# A nanobody against the helical face of a Streptomyces thioredoxin domain

One aspartate stands out on the target, a thioredoxin domain-containing protein from Streptomyces. It projects from a helix beside a patch of leucine, valine and alanine, and in the starting complex it meets two nanobody side chains at once. All structures and binding outcomes described here are computed, and none is measured.

Target sequence: MNDAAVSGSPAPSNSVRPQLDVWCDLQCPDCTAALADVRALRERYGDRLDIQLRHFPLEKHKHAYAAAQAAEEAAVQGRAWPYVEAVLARTEELGTHGEKLLLDVAGELALDAEELDTALIDGRHLLVVDADQAEGKAIGVTGTPTYVIGSERLDGGKSQEGLRARIEEIADRLLAGQG

Starting nanobody: QVQLVESGGGLVQAGDSLRLSCAASGRTSSIGAMAWFRQAPGKEREFVAAILWSNVRTYYADSVRGRFTISKDNAKNTVNLRMNSLKSEDTAIYYCAAMTEGSRGVLRDRDAYIYWGQGTQVTVSS

Here is the predicted structure of the unmutated complex.
Amino acid sequence: MNDAAVSGSPAPSNSVRPQLDVWCDLQCPDCTAALADVRALRERYGDRLDIQLRHFPLEKHKHAYAAAQAAEEAAVQGRAWPYVEAVLARTEELGTHGEKLLLDVAGELALDAEELDTALIDGRHLLVVDADQAEGKAIGVTGTPTYVIGSERLDGGKSQEGLRARIEEIADRLLAGQG
Amino acid sequence: QVQLVESGGGLVQAGDSLRLSCAASGRTSSIGAMAWFRQAPGKEREFVAAILWSNVRTYYADSVRGRFTISKDNAKNTVNLRMNSLKSEDTAIYYCAAMTEGSRGVLRDRDAYIYWGQGTQVTVSS
């Protein structure tokens, strides 16, 4: 779950493991609240809830697309969530310094920063970022953070009061049944 | 050249579960994503689910989200669709499809997929 959260792990074949998708823009400071929710939900549900970060780079955020690709490379290197957390802690710096921040974070986490820089240049992660953004648009995501669990979409960008409790209610219902 | 062969279709009752499998052969190293589409009588072929080949990222149509699970086994070059809580409206021919590694296509768009299986019939009686 931790380092593989962006790429995810399949649930056991004999049961449905509920999946929570969190659409985030890594230059969006509101997505920091999503990290707190993710941490709390991971503590409560462990591996019974599959939590996936979905990329939704907003057009107004100049460096969000590069940050999403960098997070995918960090996931390949086994450090997805630590990387996402570090980038979201510094969104103003990301806005000002762009890819320099992305490389600095990679170095601070002892990632292969040269390989991450290469990944940003050769576009190896563009398909997954494009696919996530297109998926978000198709299901009605218009802002970040947005949560999807089961058939419900919960908009975190306008109000976050009671949001985690609603996610927990849905997760508990799904874990109690198959539908 | 990639060849796709579906299996696992059949007749089941509403509420039942079913597992479809798709075996890929040929130049499978070129695969970027695999998907399931379905076509009910008199309807256009519609997206069901997709999975990226180089990671485990998955995508679902709203009508099946929470009920269907797509998964893969890269070592066996297979993609599976576990279908739970089946409804009569899930009745269709289910097609496995693949797009290439370099594609920039939208995963829901059937025109982004260049390899297709022959299809397997799923019939859900009420």

Numbering is sequential along each chain, without an antibody scheme. The aspartate is the target's Asp132, and its partners are Arg57 and Tyr59 of the binder's CDR2. Nearby, binder Leu52 rests on target Leu127 and Val128, while CDR3 reaches Ala131, Ala134 and Glu135. Every mutation is in the binder, and each variant is compared with the parent, the best design up to that point.

## The CDR2 arginine and the CDR3 loop

The first variant combines G32V in CDR1 with R57F in CDR2, and its predicted binding is, in short, much worse. Gly32 only grazes target Leu127, but Arg57 forms salt bridges with target Glu72 and Asp132, which phenylalanine cannot make. That loss is a plausible cause, although the valine may contribute. The variant has no reliable pose.

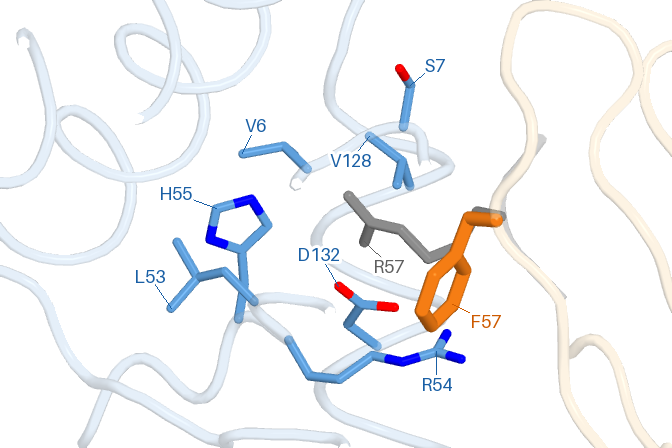
R57F overlaid on the parent's pose near target Arg54, Val128 and Asp132, with the old side chain gray, the new one orange and target residues blue. These views use one predicted model apiece and draw its polar contacts as dashes; some don't hold up in repeat predictions, and the text doesn't count them.

In terms of computed binding, the CDR3 variant R108N is severely impaired. Arg108 pairs with target Glu135 and lies against Ala138. Asparagine is neutral and shorter, so it probably supplies neither the charge nor the reach, and the complex becomes uncertain.

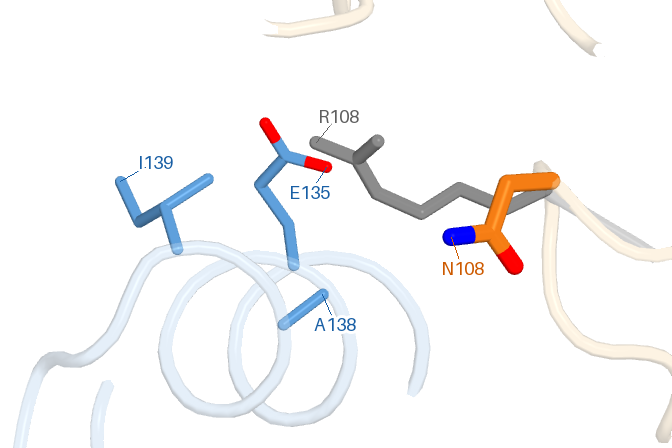
R108N overlaid on the parent's pose beside target Glu135, Ala138 and Ile139.

According to the model, R104F with L107A, both in CDR3, greatly decreases binding. Arg104 skims target Leu126 and Asp130, and Leu107 covers Ala131. The pair removes a positive charge near an acid and shrinks a packing side chain. Either could explain why no convincing complex emerges.

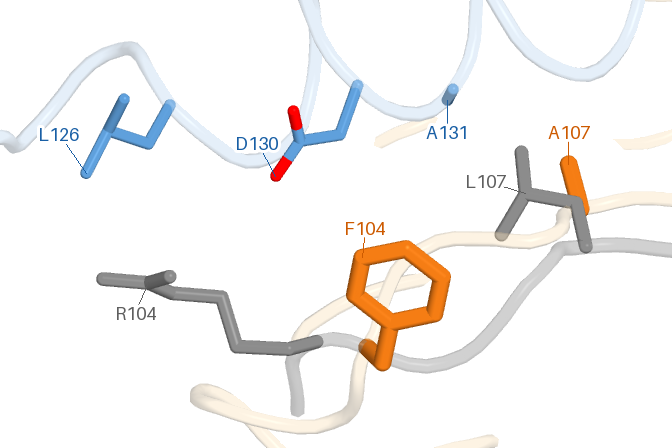
R104F and L107A with target Leu126, Asp130 and Ala131.

For S103G with L107Y, again in CDR3, the prediction is far worse. Ser103 has only a marginal contact with target Leu127. Glycine may loosen the loop, or tyrosine may be too bulky over Ala131, but without a dependable pose both remain conjecture.

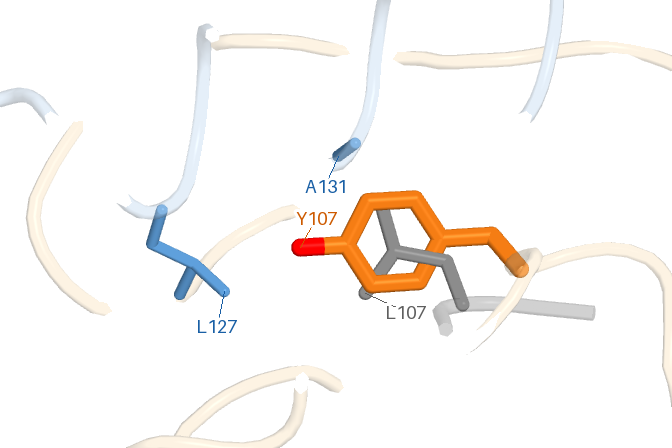
L107Y near target Leu127 and Ala131.

Modelled binding is impaired by V56L in CDR2 with L107I in CDR3, though less severely. Val56 brushes target Gly8 and Ser9, and isoleucine moves the branch point of the side chain facing Ala131. Both mutations are conservative, and the parent's contacts do not explain why the placement becomes doubtful.

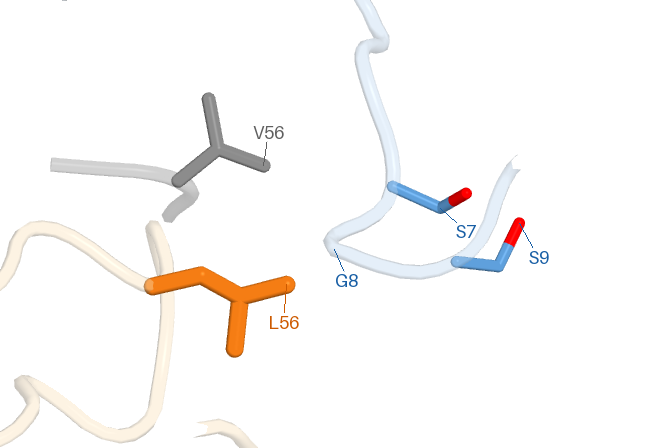
V56L beside target Ser7, Gly8 and Ser9.

## CDR2 and the helix around Ala131

The model indicates that Y59D in CDR2 sharply decreases binding. Tyr59 lies across target Ala131 and Glu135 and hydrogen-bonds to Asp132. Aspartate removes the ring and would bring a negative charge toward two acids, a likely reason that no firm pose is found. The starting design is still the parent.

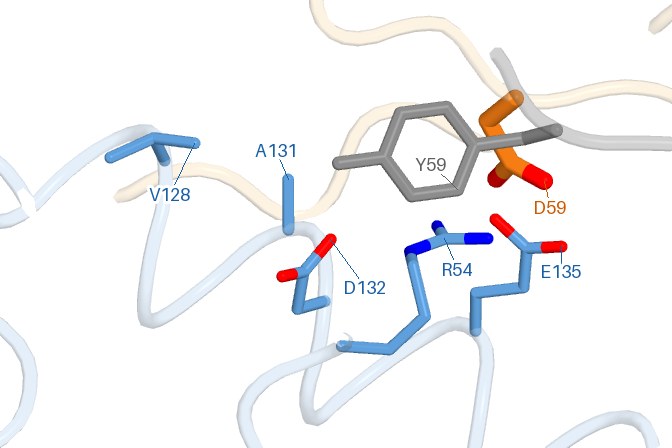
Y59D with target Ala131, Asp132 and Glu135.

The computed verdict on L52I in CDR2 with L107D in CDR3 is far better. Ile52 keeps the leucine's hydrophobic contacts with target Leu127 and Val128, and Asp107 still sits against Ala131. Elsewhere, binder Arg108 gains contact with Ala134, and Arg57 is no longer close to the like charge of target Arg54. Relief of that repulsion may help, but neither mutation can be credited alone. Both pass into the new parent.

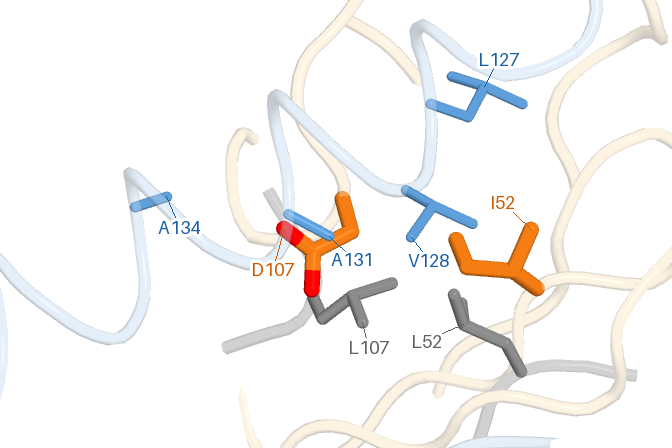
L52I and L107D against target Leu127, Val128, Ala131 and Ala134.

With R57S and T58D in CDR2, predicted binding is heavily impaired. In this parent, Arg57 contacts target Met1, Ser7, Gly8 and Val128 and pairs with Glu72, whereas Thr58 hardly meets Ser9. Serine gives up the length and charge behind those contacts, and aspartate adds an acid to a loop facing an acidic surface. The resulting arrangement is unresolved.

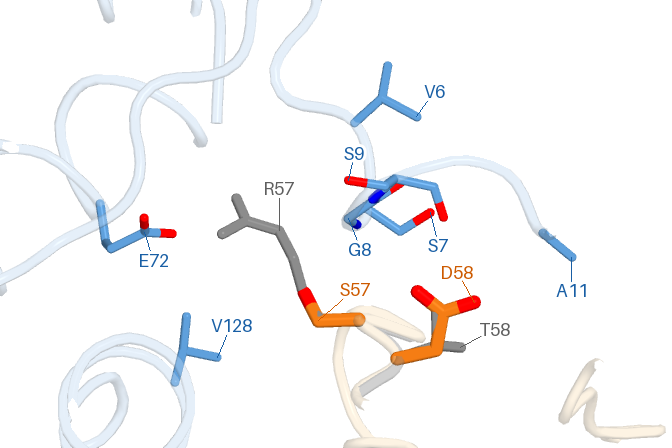
R57S and T58D overlaid on the parent's pose near target Ser7, Gly8, Ser9, Glu72 and Val128.

By the model's account, V56T with Y59D, both in CDR2, decreases binding greatly. Val56 is peripheral, just reaching target Gly8, while Tyr59 engages Ala131, Asp132 and Glu135. The complex is again undefined. Since Y59D had this effect alone in the earlier parent, it is the likelier cause.

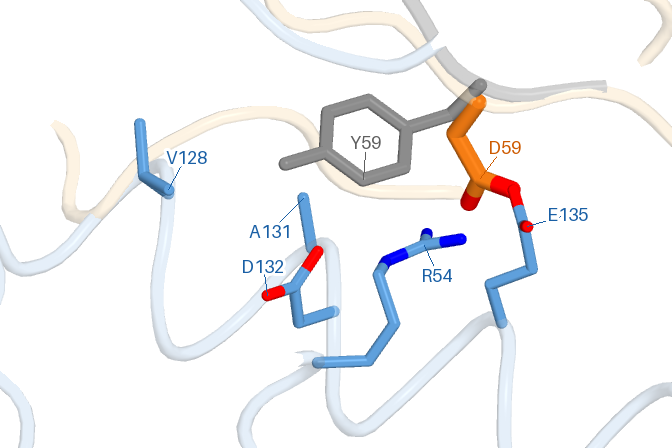
Y59D overlaid on the parent's pose by target Ala131, Asp132 and Glu135.

The CDR2 pair N55G and V56D is, in brief, predicted to be much worse. Asn55 lightly touches target Ser7, Gly8, Glu72 and Val128, and Val56 only Gly8. Such faint contacts hardly account for the lack of a trustworthy pose. A changed loop shape or the added negative charge might.

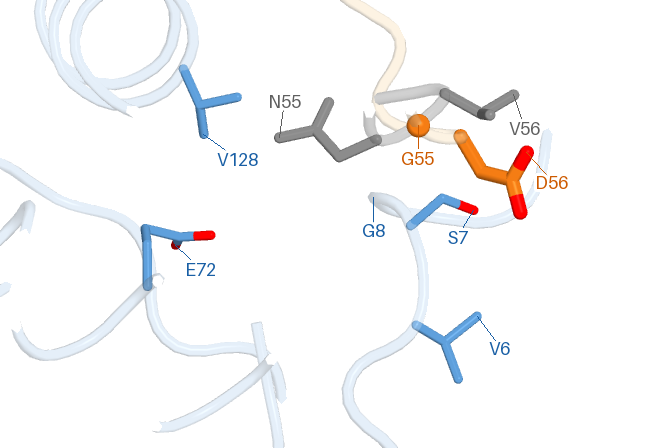
N55G and V56D overlaid on the parent's pose near target Ser7, Gly8, Glu72 and Val128.

As for Y59L in CDR2 with R104S in CDR3, modelled binding is strongly impaired and the docking is unclear. Leucine is hydrophobic but lacks the flat ring and the hydroxyl that Tyr59 presents to target Asp132. Serine is probably too short to replace Arg104 against Leu126. Their separate costs are unknown.

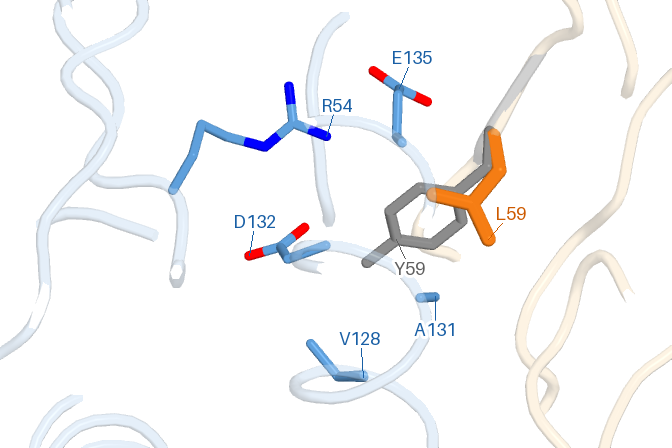
Y59L overlaid on the parent's pose among target Val128, Ala131, Asp132 and Glu135.

## The rim at Arg124 and Leu127, and the acids beyond

In the model, G32S in CDR1 increases binding. Serine, like glycine, only grazes target Leu127. The changes lie in CDR3, where Val106 gains contact with target Asp130 and Arg104 loses its packing against Leu126. The benefit may therefore be indirect, through a small shift of the loops. This variant becomes the parent.

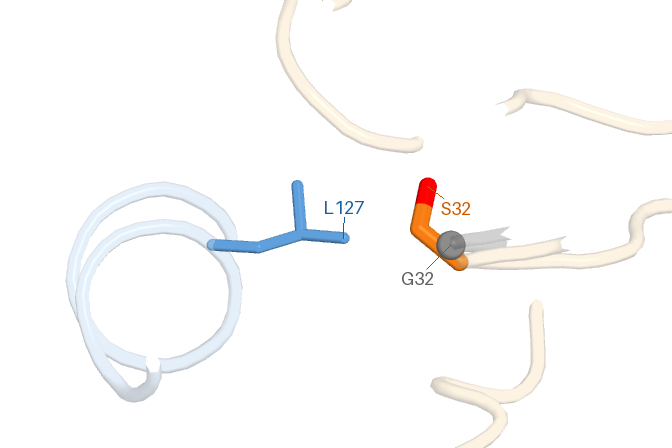
G32S next to target Leu127.

Summed up, the prediction for S54I in CDR2 is far worse. Binder Ser54 has no persistent contact with the target, and the isoleucine variant cannot be placed reliably. No lost interaction explains this, though the larger side chain may be hard to accommodate in this parent.

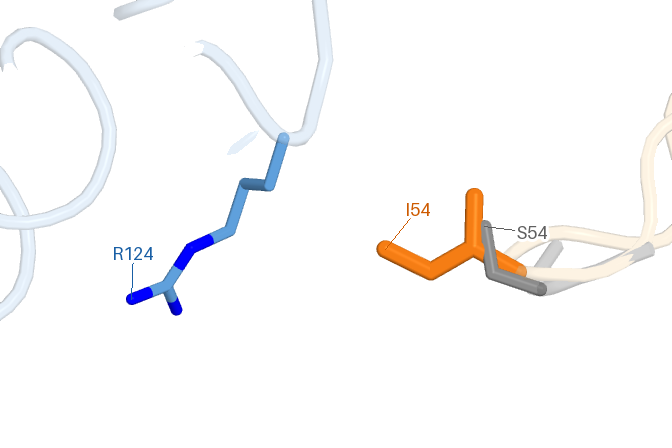
S54I overlaid on the parent's pose near target Arg124.

Expected binding is greatly impaired by S32D in CDR1 with Y59R in CDR2. Aspartate would put a charge near the nonpolar target Leu127. Arginine might complement Asp132 and Glu135, but it replaces a tyrosine that packs along the helix and hydrogen-bonds to both Asp132 and the Val128 backbone. No credible pose results.

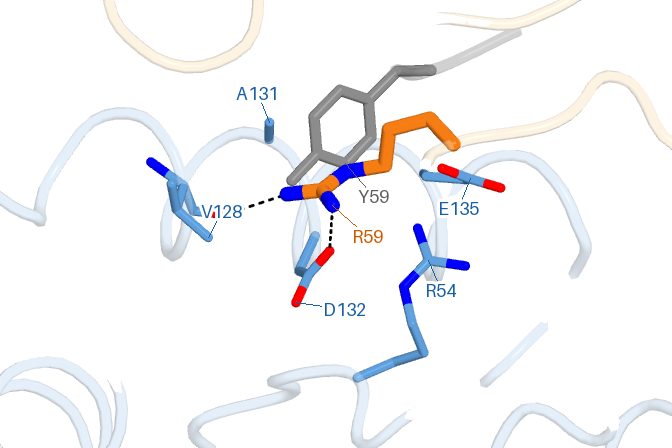
Y59R with target Val128, Ala131, Asp132 and Glu135.

According to the model, S32G in CDR1 with S54I in CDR2 increases binding. Gly32 remains at the edge of target Leu127, and Ile54 now packs against Arg124, presumably along its aliphatic stem. Binder Asn55 gains hydrogen bonds to target Glu72 and His125 and contact with Val128. Binder Tyr60 loses a backbone hydrogen bond to Glu135, and Val106 leaves Asp130.

Both mutations are kept. Because S32G is a reversion, the new parent differs from the L52I and L107D design only by S54I. Isoleucine thus appears helpful with Gly32 but harmful with Ser32, so its value depends on the rest of the binder.

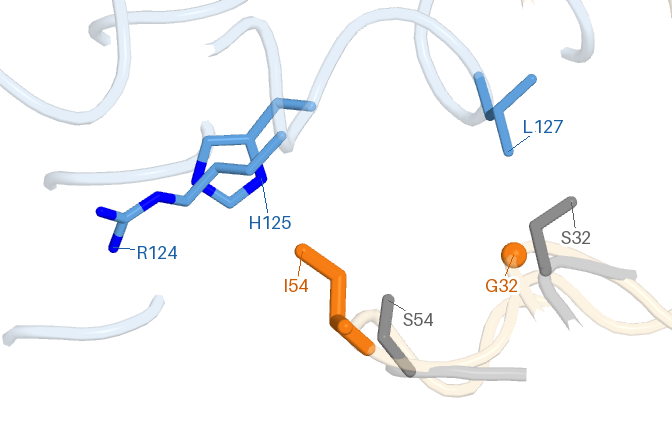
S54I and S32G near target Arg124, His125 and Leu127.

In a word, E101Y with A112D in CDR3 is predicted to be better. Neither original residue holds a steady contact. Tyr101 just reaches target Asp122, Arg124 and Leu127, and Asp112 stays clear of the target. The larger change is at binder Arg104, which now packs against target Tyr65 and Asp130 and hydrogen-bonds to Tyr65. The pair may reposition the loop, and both are carried forward.

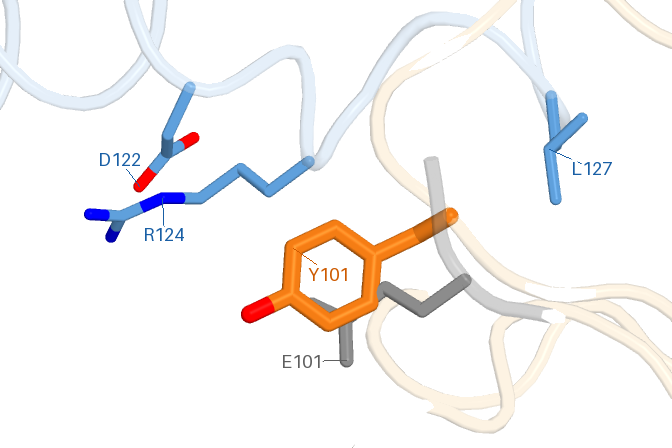
E101Y beside target Asp122, Arg124 and Leu127.

For N55S with Y59R in CDR2, computed binding is severely impaired. Ser55 loses the asparagine's hydrogen bonds to target Glu72 and His125. Arg59 forms salt bridges with Asp132 and Glu135, and binder Arg57 gains one with Asp132, but both arginines now lie near target Arg54. The tyrosine's packing is gone, as is the contact of binder Ile52 with Ala131. The new salt bridges apparently cannot offset these costs, and the parent stands.

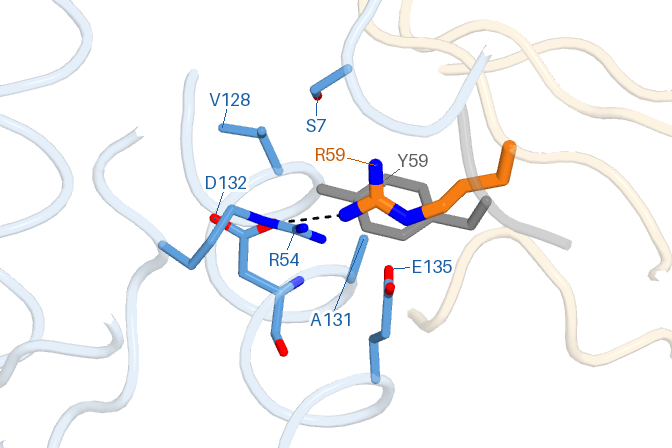
Y59R among target Arg54, Ala131, Asp132 and Glu135.

## The interface as a whole

The best design carries L52I, S54I, E101Y, L107D and A112D. Its interface is modelled with confidence, and its predicted binding is far better than that of the starting nanobody.

Final nanobody: QVQLVESGGGLVQAGDSLRLSCAASGRTSSIGAMAWFRQAPGKEREFVAAIIWINVRTYYADSVRGRFTISKDNAKNTVNLRMNSLKSEDTAIYYCAAMTYGSRGVDRDRDDYIYWGQGTQVTVSS

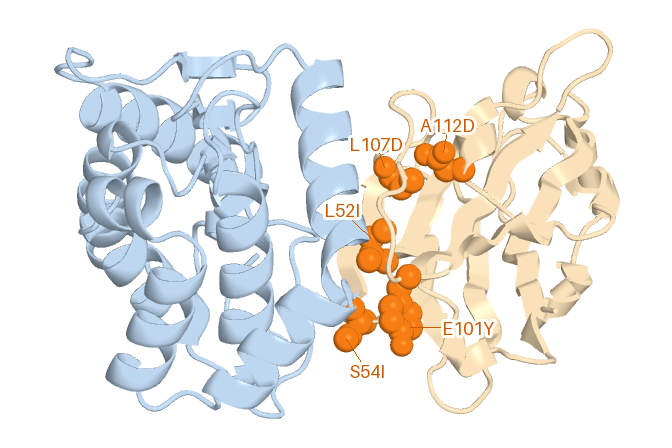
The final complex, with the target pale blue, the binder pale orange and the side chains that differ from the start as orange spheres.

The predictions favor nonpolar contact at the centre of the site, with binder Ile52 on target Leu127, Val128 and Ala131, and Met99 on Leu127. Beside this patch they favor Tyr59, which combines helix packing with a hydrogen bond to Asp132. Every variant replacing it fares much worse, although only aspartate is tested alone.

Around that centre, the favored binder meets the target's acids with arginines and hydrogen-bond donors. Arg57 and Asn55 engage Glu72, Arg104 and the Gly105 backbone engage Asp130, and framework Arg65 pairs with Glu135. Arg108 is worth retaining, though it ends up packed against Ala134 without its original salt bridge. Position 107 accepts aspartate over Ala131, at least alongside Ile52, and isoleucine at 54 suits target Arg124 when position 32 is glycine.

The models argue against an acid at binder position 59, against stripping the interface arginines, against crowding positive charge near target Arg54, and against combining Ser32 with Ile54.